# A minibinder against the PP2A 55 kDa regulatory subunit

Our starting design is a 64-residue minibinder that lays a short strand and two helices against its target, a sequence from the 55 kDa regulatory subunit B of serine/threonine-protein phosphatase 2A.

Starting design: SKIEEVDATAETFKEILRDMDDEESIEEIVDIIALLMRLSGSDDEELREFVKELKEIAKEILNS

Target: MDTEGPIEPDQTFEPVDQITWKFNQVKGNIDADVHTEADVISCVEFSHDGEYLATGDKGGRVVIFQRDQSGKNTVYSAFQSHEHEFDYLKSLEIDEKINQIRWLKKKNAANFILSTNDKTIKLWKMSE

Co-folded model of the target and the binder:
Amino acid sequence: MDTEGPIEPDQTFEPVDQITWKFNQVKGNIDADVHTEADVISCVEFSHDGEYLATGDKGGRVVIFQRDQSGKNTVYSAFQSHEHEFDYLKSLEIDEKINQIRWLKKKNAANFILSTNDKTIKLWKMSE
Amino acid sequence: SKIEEVDATAETFKEILRDMDDEESIEEIVDIIALLMRLSGSDDEELREFVKELKEIAKEILNS
């Protein structure tokens, strides 16, 4: 039994036996020295089991991190998912910015990821 | 190296769906794919036909 009563005026409803939040890492850190707008992170998504973290940026790149034994996320793979295009049917330029990333729930060893920009959905298979 | 693009076709998704055994997970994937296709500018007929195909595959898997 947690004998600690409310310490702050915030509330007495805090779960005392479920979650403790601790700082871990900052990814895609753009401190005072941002080099390009393309490096700005536009989306993030953890895999269903928390083993992997995927980030997408405005330059069309996806970076996948894997959680190591210490609980830190280290780069597993990085790739150019979408590139700048021209849509001749609509006479429009298509930005490469990654809008969304979705992990497909896996039952077996292979992981799959969907990534999108304004036009194209791409499917990626992770090999073990 | 560790990541490869694969064709986003009904056959590929059929293989992915066969790795699953619960209706909720299968329906979630179909809904995600349909949403992403709509957001990516797929026309309504192409989207409808693809979603219909995936739903039929899901029914076969869940009833087998």

The binder's strand pairs with the target backbone from Leu123 to Ser127. Its first helix brings Phe13 and Ile16 onto a leucine-rich surface, while its second sets Ile29, Ile32 and Leu36 alongside them. All structures and outcomes here are computed rather than measured, with each effect judged by comparing predicted interfaces. Every variant is made from the best design so far, the parent sequence.

## The strand and the second helix

Is a variant with Lys2 to Asn, Ile3 to Thr, Glu5 to Tyr and Ile16 to Val predicted to bind more tightly than the starting design? Lys2 pairs with target Ser127, Ile3 lies among target Ile64, Phe79, Trp124 and Met126, Glu5 meets target Lys122 and Trp124, and Ile16 covers target Leu104 and Phe112.

No, far less tightly, and the model finds no reliable placement. Trimming two hydrophobic anchors may be responsible, though the four changes cannot be separated.

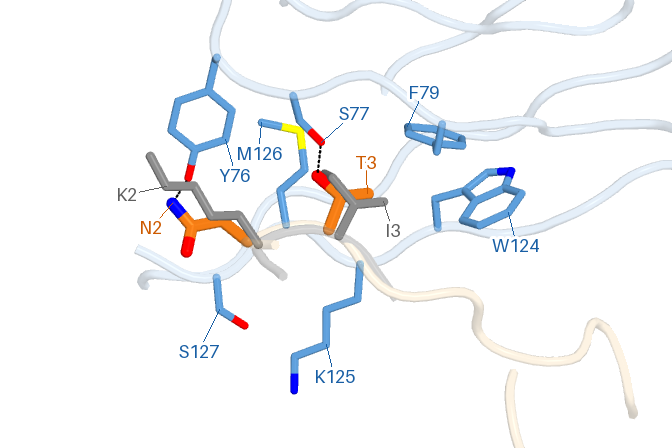
Ile3 to Thr and Lys2 to Asn, with old side chains gray, new ones orange, and target residues including Phe79, Trp124 and Ser127 blue. Each close-up shows one of several predicted models, with close polar atoms joined by dashes; the text follows the consensus of the predictions, so the two can differ.

Does the binder do better with Met37 to Ala, at a second-helix position resting against target Ile121?

Yes, predicted binding is better, and this becomes the parent sequence. Ala37 only grazes Ile121, and binder Ile16 leaves target Leu123, so the contacts do not explain the gain. Perhaps methionine crowds the helix against the target.

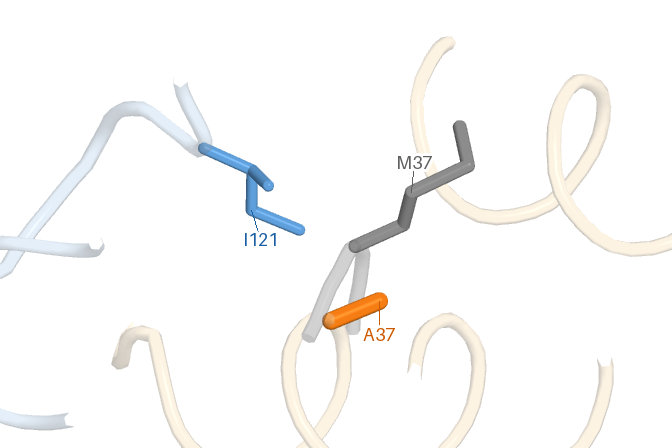
Met37 to Ala beside target Ile121.

What do Ile16 to Met, Ile33 to Val, Leu36 to Ala and Gly41 to Ser do to binding? Ile16 sits on target Leu104 and Phe112, and Leu36 spans target Gln100, Arg102, Leu114, Thr116 and Ile121. The other two make only glancing contact.

They weaken predicted binding. Ala36 keeps just Thr116 and Ile121, and Met16 hardly engages. Ser41 gains a hydrogen bond to target Asp118, but that apparently cannot repay the lost packing.

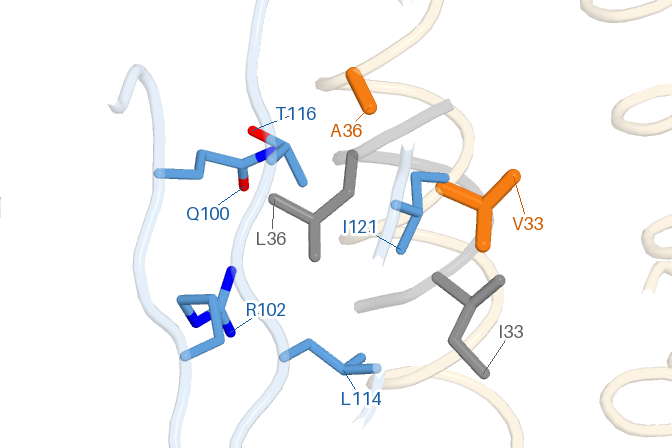
Leu36 to Ala and Ile33 to Val, with target Gln100, Arg102, Leu114, Thr116 and Ile121.

Would you expect a better or a worse binder from Ile3 to Asn, Ser25 to Ala, Ile32 to Glu and Ile33 to Val? Ile3 occupies the target's aromatic patch at Phe79 and Trp124, Ser25 hydrogen-bonds to target Lys105, Ile32 leans on target Arg102, and Ile33 skims target Leu114 and Ile121.

A far worse one is predicted, with no dependable bound arrangement. A plausible cause is putting polar groups, which are costly to take out of water, where two isoleucines pack.

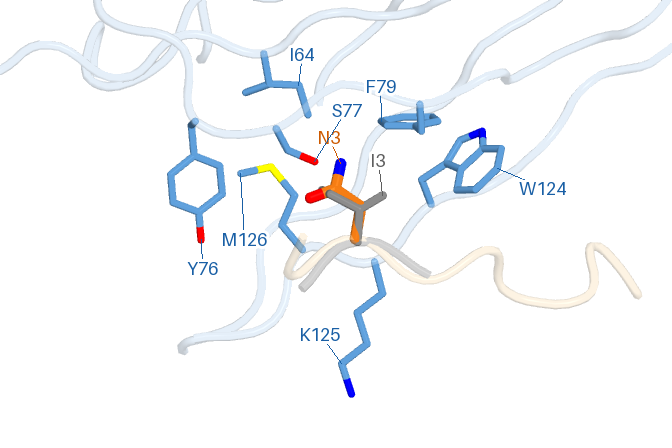
Ile3 to Asn among target Ile64, Phe79, Trp124 and Met126.

Is a variant with Lys2 to Arg, Leu35 to Glu and Leu36 to Met expected to hold on more tightly? Lys2 pairs with the backbone of target Ser127, Leu35 brushes target Arg102, and Leu36 fills the surface around target Leu114.

Yes, it is predicted to bind more tightly, and all three changes carry forward. Arg2 keeps the backbone bond, Glu35 forms a salt bridge with Arg102, and Met36 extends to target Ile101 and Ser115. Both the charge pairing and methionine's flexible reach could contribute.

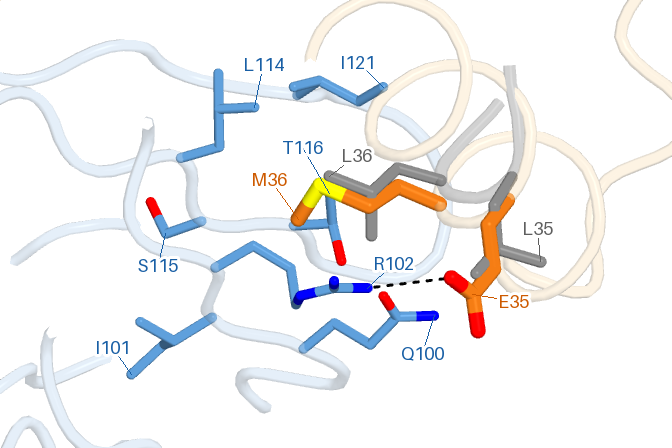
Leu36 to Met and Leu35 to Glu, with target residues including Arg102, Leu114 and Ser115.

Is predicted binding better with Ile3 to Val, Asp7 to Pro, Asp19 to Glu and Asp44 to Ser? Ile3 covers the aromatic patch, and Asp19 hydrogen-bonds to target Asn108. From the binder's loops, Asp7 just reaches target Leu123, and Asp44 target Lys90 and Lys119.

Yes, modelled binding is better, making this the new parent sequence. Val3 retains target Phe79 and Trp124, Glu19 keeps the hydrogen bond, Pro7 stays peripheral, and Ser44 has no lasting contact. These contacts offer no clear explanation, although proline might stiffen the link between strand and helix.

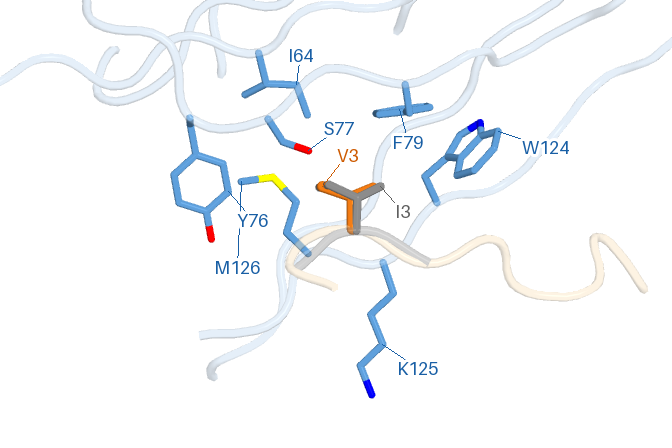
Ile3 to Val, with target residues including Phe79, Trp124 and Met126.

## The helices and their adjoining loops

What happens to binding with Pro7 to Tyr, Glu28 to Gln, Leu39 to Ala and Ser40 to Arg? Ser40 rests on target Lys119. The other three lightly touch the target, near Leu123, Lys105 and Gln100 respectively.

Predicted binding weakens sharply. Gln28 settles against Lys105, but Tyr7 finds no steady partner, Arg40 leaves Lys119, and binder Met20 and Asp21 lose target Lys107. A bulky positive residue beside a lysine may displace the binder, and losing the proline may also matter.

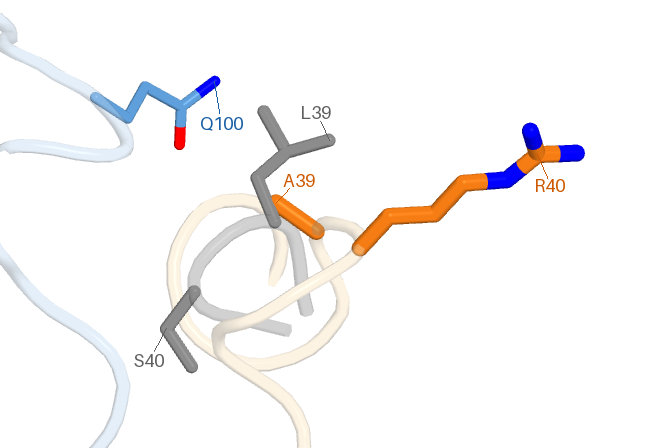
Ser40 to Arg and Leu39 to Ala near target Gln100, with the old binder overlaid on the new pose.

Can you judge whether Glu56 to Lys makes a better or a worse binder? Glu56 lies on the third helix, without a regular partner on the target.

Neither; the prediction stays comparable, and the parent sequence stands. Lys56 also makes no sustained contact, which probably explains why reversing the charge matters so little.

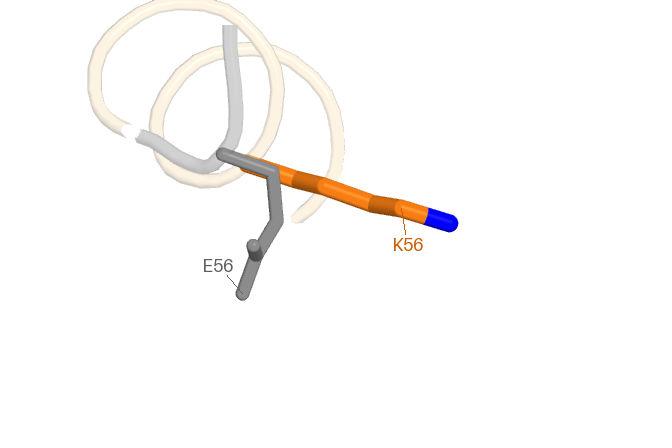
Glu56 to Lys, with no target residue near enough to draw.

Is a variant with Ile16 to Val, Glu19 to Gly, Met36 to Ala and Ser42 to Gln expected to bind more tightly? Ile16 contacts target Leu104 and Phe112, Glu19 bonds to target Asn108, Met36 spreads across the target's strands, and Ser42 grazes target Lys90 and Asp118.

No, it is predicted to bind far less tightly. Val16 keeps its partners and Gln42 leans on Lys90, but Ala36 holds only target Ile121, and Gly19 loses the hydrogen bond. Binder Met20 and Asp22 also release target Lys107. A hollow at position 36 and a helix loosened by glycine are both reasonable suspects.

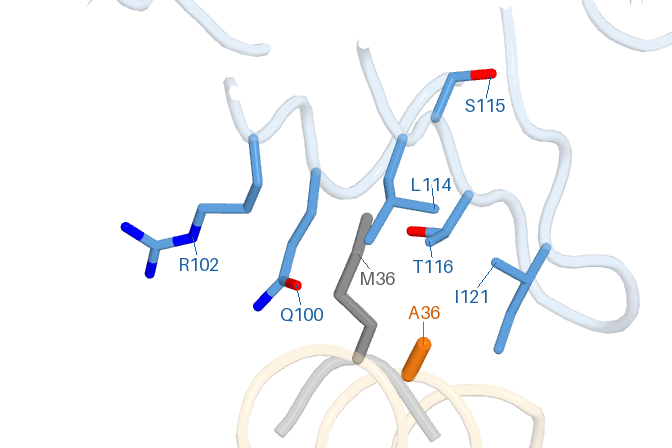
Met36 to Ala, with target residues including Leu114, Thr116 and Ile121.

Does the binder fare better with Met20 to His, Asp21 to Ala and Ser25 to Gln? In the loop after the first helix, Met20 lies against target Lys107 and Asp21 forms a salt bridge with it. Nearby, Ser25 hydrogen-bonds to target Lys105.

No, computed binding is much worse. His20 finds target Asn108 and Phe112, Ala21 makes a backbone hydrogen bond to Lys107, and Gln25 rests on Lys105. Yet the salt bridges from binder positions 21 and 22 disappear, suggesting that the new contacts are poor substitutes for complementary charge.

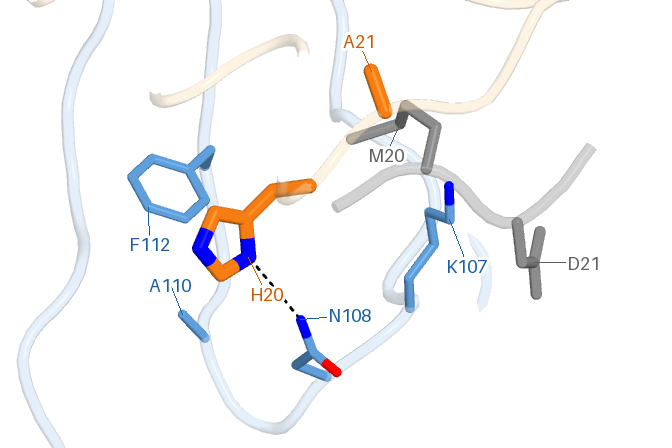
Met20 to His and Asp21 to Ala near target Lys107, Asn108 and Phe112, with the old binder overlaid on the new pose.

What do Val3 to Ile, Phe13 to Tyr, Glu35 to Asp and Leu39 to Phe do to binding? Val3 sits on the aromatic patch and Phe13 on target Leu114 and Leu123. In this parent sequence, Glu35 and Leu39 merely skirt the area of target Gln100.

Nothing notable; predicted binding holds steady, and the changes are not kept. Ile3 adds target Ser77 and Met126, Tyr13 preserves the ring's contacts, and Asp35 and Phe39 lose touch. The anchors keep their chemical character, which seems to be enough.

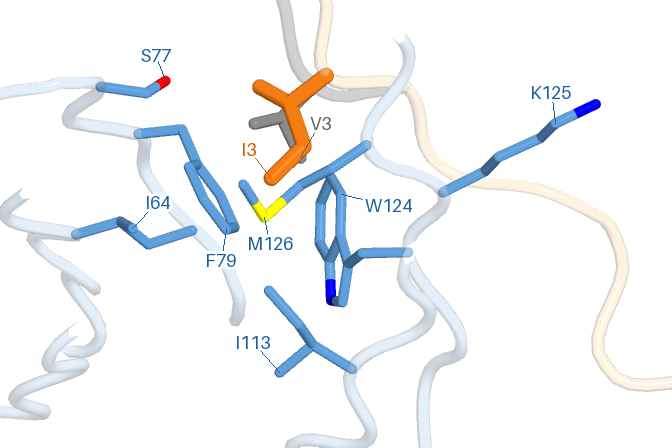
Val3 to Ile, with target residues including Ser77, Phe79, Trp124 and Met126.

Could you say whether Glu19 to Ala, Met20 to Val and Met36 to Ser give a better or a worse binder? The old residues engage target Asn108, Lys107 and the surface around Leu114, respectively.

A far worse binder, by prediction. Ala19 and Val20 scarcely reach the target, and binder Asp22 loses its salt bridge. Ser36 hydrogen-bonds to target Gln100 but packs only against target Ile121. As with alanine, a short side chain probably leaves this site underfilled, though the other changes may share the cost.

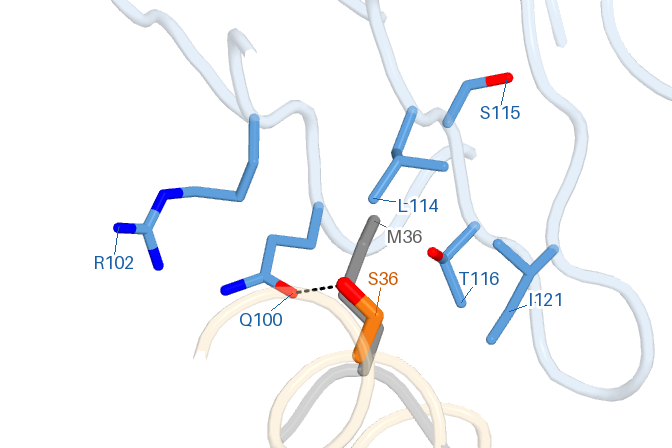
Met36 to Ser, with target residues including Gln100, Leu114 and Ile121.

## The strand edge and the hydrophobic face

Is the Ala8 to Pro variant predicted to bind more tightly than the parent sequence? Ala8, in the loop following the strand, lightly touches target Ile121 and Leu123.

No, it is expected to bind about as tightly, so alanine stays. Pro8 makes the same faint contacts, and the loop appears to accept its rigidity without benefiting.

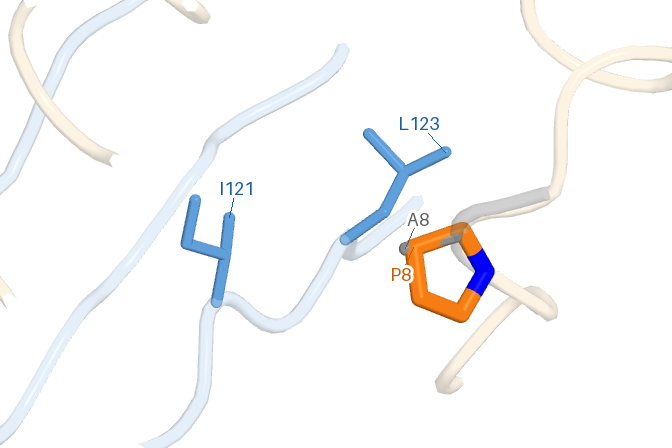
Ala8 to Pro beside target Ile121 and Leu123.

Does modelled binding improve with Arg2 to Tyr, Glu4 to Lys and Ile32 to Ala? Arg2 lies against target Tyr76 and hydrogen-bonds to its backbone, Glu4 pairs with the backbone of target Lys125, and Ile32 contacts target Arg102.

No, predicted binding is worse. The strand's backbone bonds survive, but Tyr2 gives up Tyr76, which binder Ser1 now touches, and Ala32 hardly reaches Arg102. Those losses may account for it, along with placing Lys4 by a positively charged target strand.

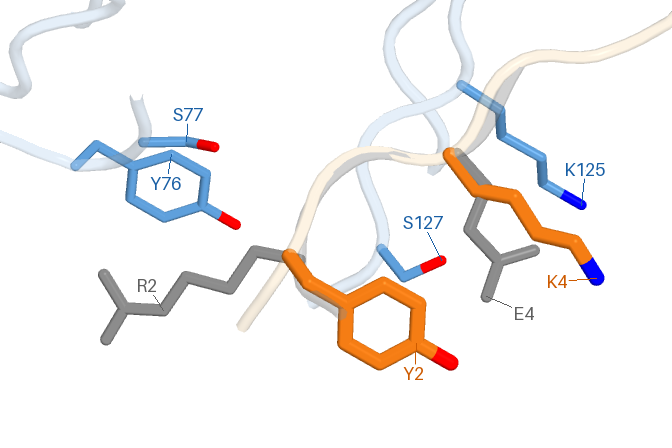
Arg2 to Tyr and Glu4 to Lys, with target Tyr76, Ser77, Lys125 and Ser127.

What does Thr12 to Ser do to binding? This first-helix residue makes marginal contact with target Leu123.

Predicted binding holds steady, and threonine is retained. Ser12 brushes the same leucine, and binder Ile16 now packs there too. The missing methyl group seems to contribute little.

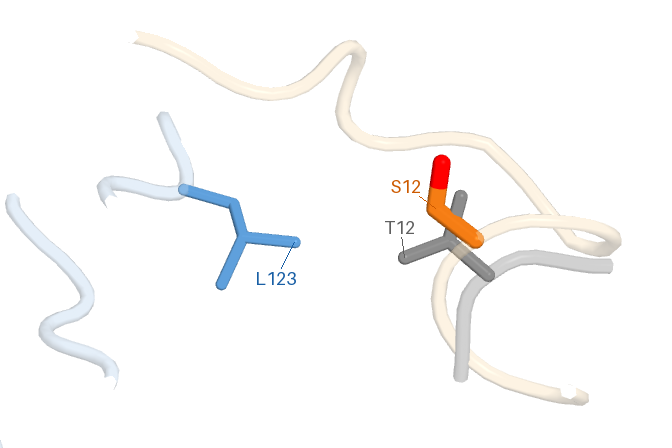
Thr12 to Ser beside target Leu123.

Would you call the Ile33 to Val variant a better or a worse binder? Ile33 sits on the second helix, just within reach of target Leu114 and Ile121.

Neither; modelled binding is comparable, and the parent sequence is unchanged. Val33 keeps both light contacts, while binder Ile32 picks up target Leu104. Either branched side chain apparently suits this fringe position.

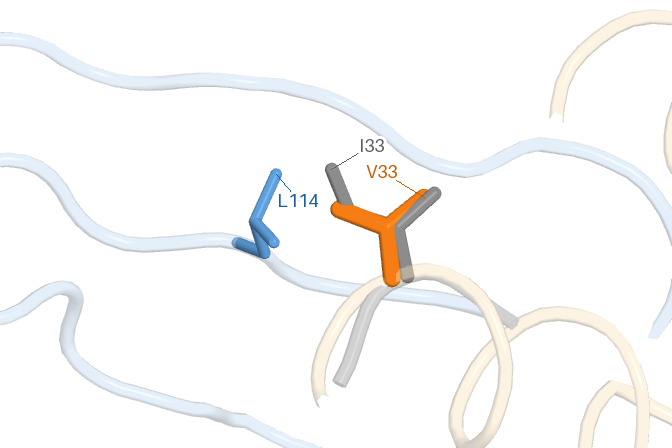
Ile33 to Val beside target Leu114.

Is a variant with Phe13 to Ile, Glu35 to Gln, Met36 to Leu and Ala37 to Gly expected to bind more tightly? Phe13 covers target Leu114 and Leu123, with Met36 packed broadly alongside. Glu35 grazes target Gln100, and Ala37 target Ile121.

No, far less tightly in the prediction. Gln35 hydrogen-bonds to target Arg102, but Ile13 retains only a trace of contact with Leu123, and Leu36 misses target Ser115 and Ile121. Since leucine serves at position 36 in earlier parent sequences, the lost ring and a helix-weakening glycine are likelier causes.

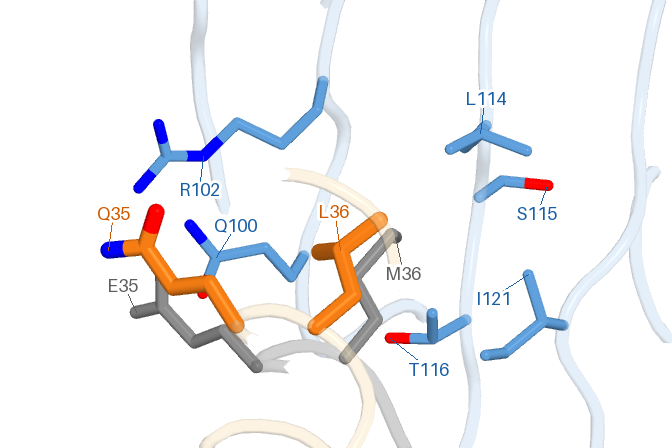
Met36 to Leu and Glu35 to Gln, with target residues including Arg102, Leu114 and Ile121.

## What this target wants

The best design combines Met37 to Ala with Lys2 to Arg, Leu35 to Glu, Leu36 to Met, Ile3 to Val, Asp7 to Pro, Asp19 to Glu and Asp44 to Ser. It is predicted to bind far better than the starting design, with a confidently modelled interface.

Final design: SRVEEVPATAETFKEILREMDDEESIEEIVDIIAEMARLSGSDSEELREFVKELKEIAKEILNS

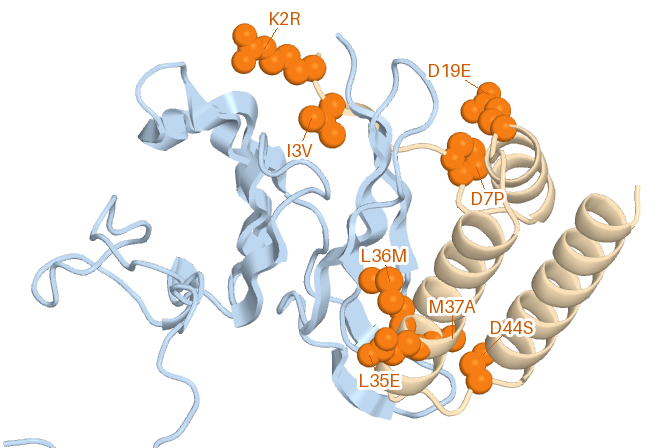
The final complex, with the target pale blue, the binder pale orange, and side chains that differ from the start as orange spheres.

The predictions favor a binder strand paired with the target through positions 2, 4 and 6, with valine or isoleucine at 3 against target Phe79 and Trp124. On the helices, they favor an aromatic ring at 13, hydrophobic side chains at 16, 29 and 32, and a long nonpolar residue such as methionine at 36, over target Leu114 and Thr116. Next door at 37, alanine is preferred to methionine, the only gain traced to a single change.

Around that core, the favored design offers Met20 and the acidic Asp21 and Asp22 to target Lys107, with hydrogen bonds from Glu19 to target Asn108 and from Ser25 to target Lys105. Binder positions 8, 12, 33 and 56 tolerate the substitutions tried.

The warnings come from combined changes and are therefore less certain. The predictions argue against polar residues at binder position 3, short side chains at 36, a bulky positive residue at 40, glycine within the contacting helices, and giving up the ring at 13, the packing at 32 or the negative charge facing target Lys107.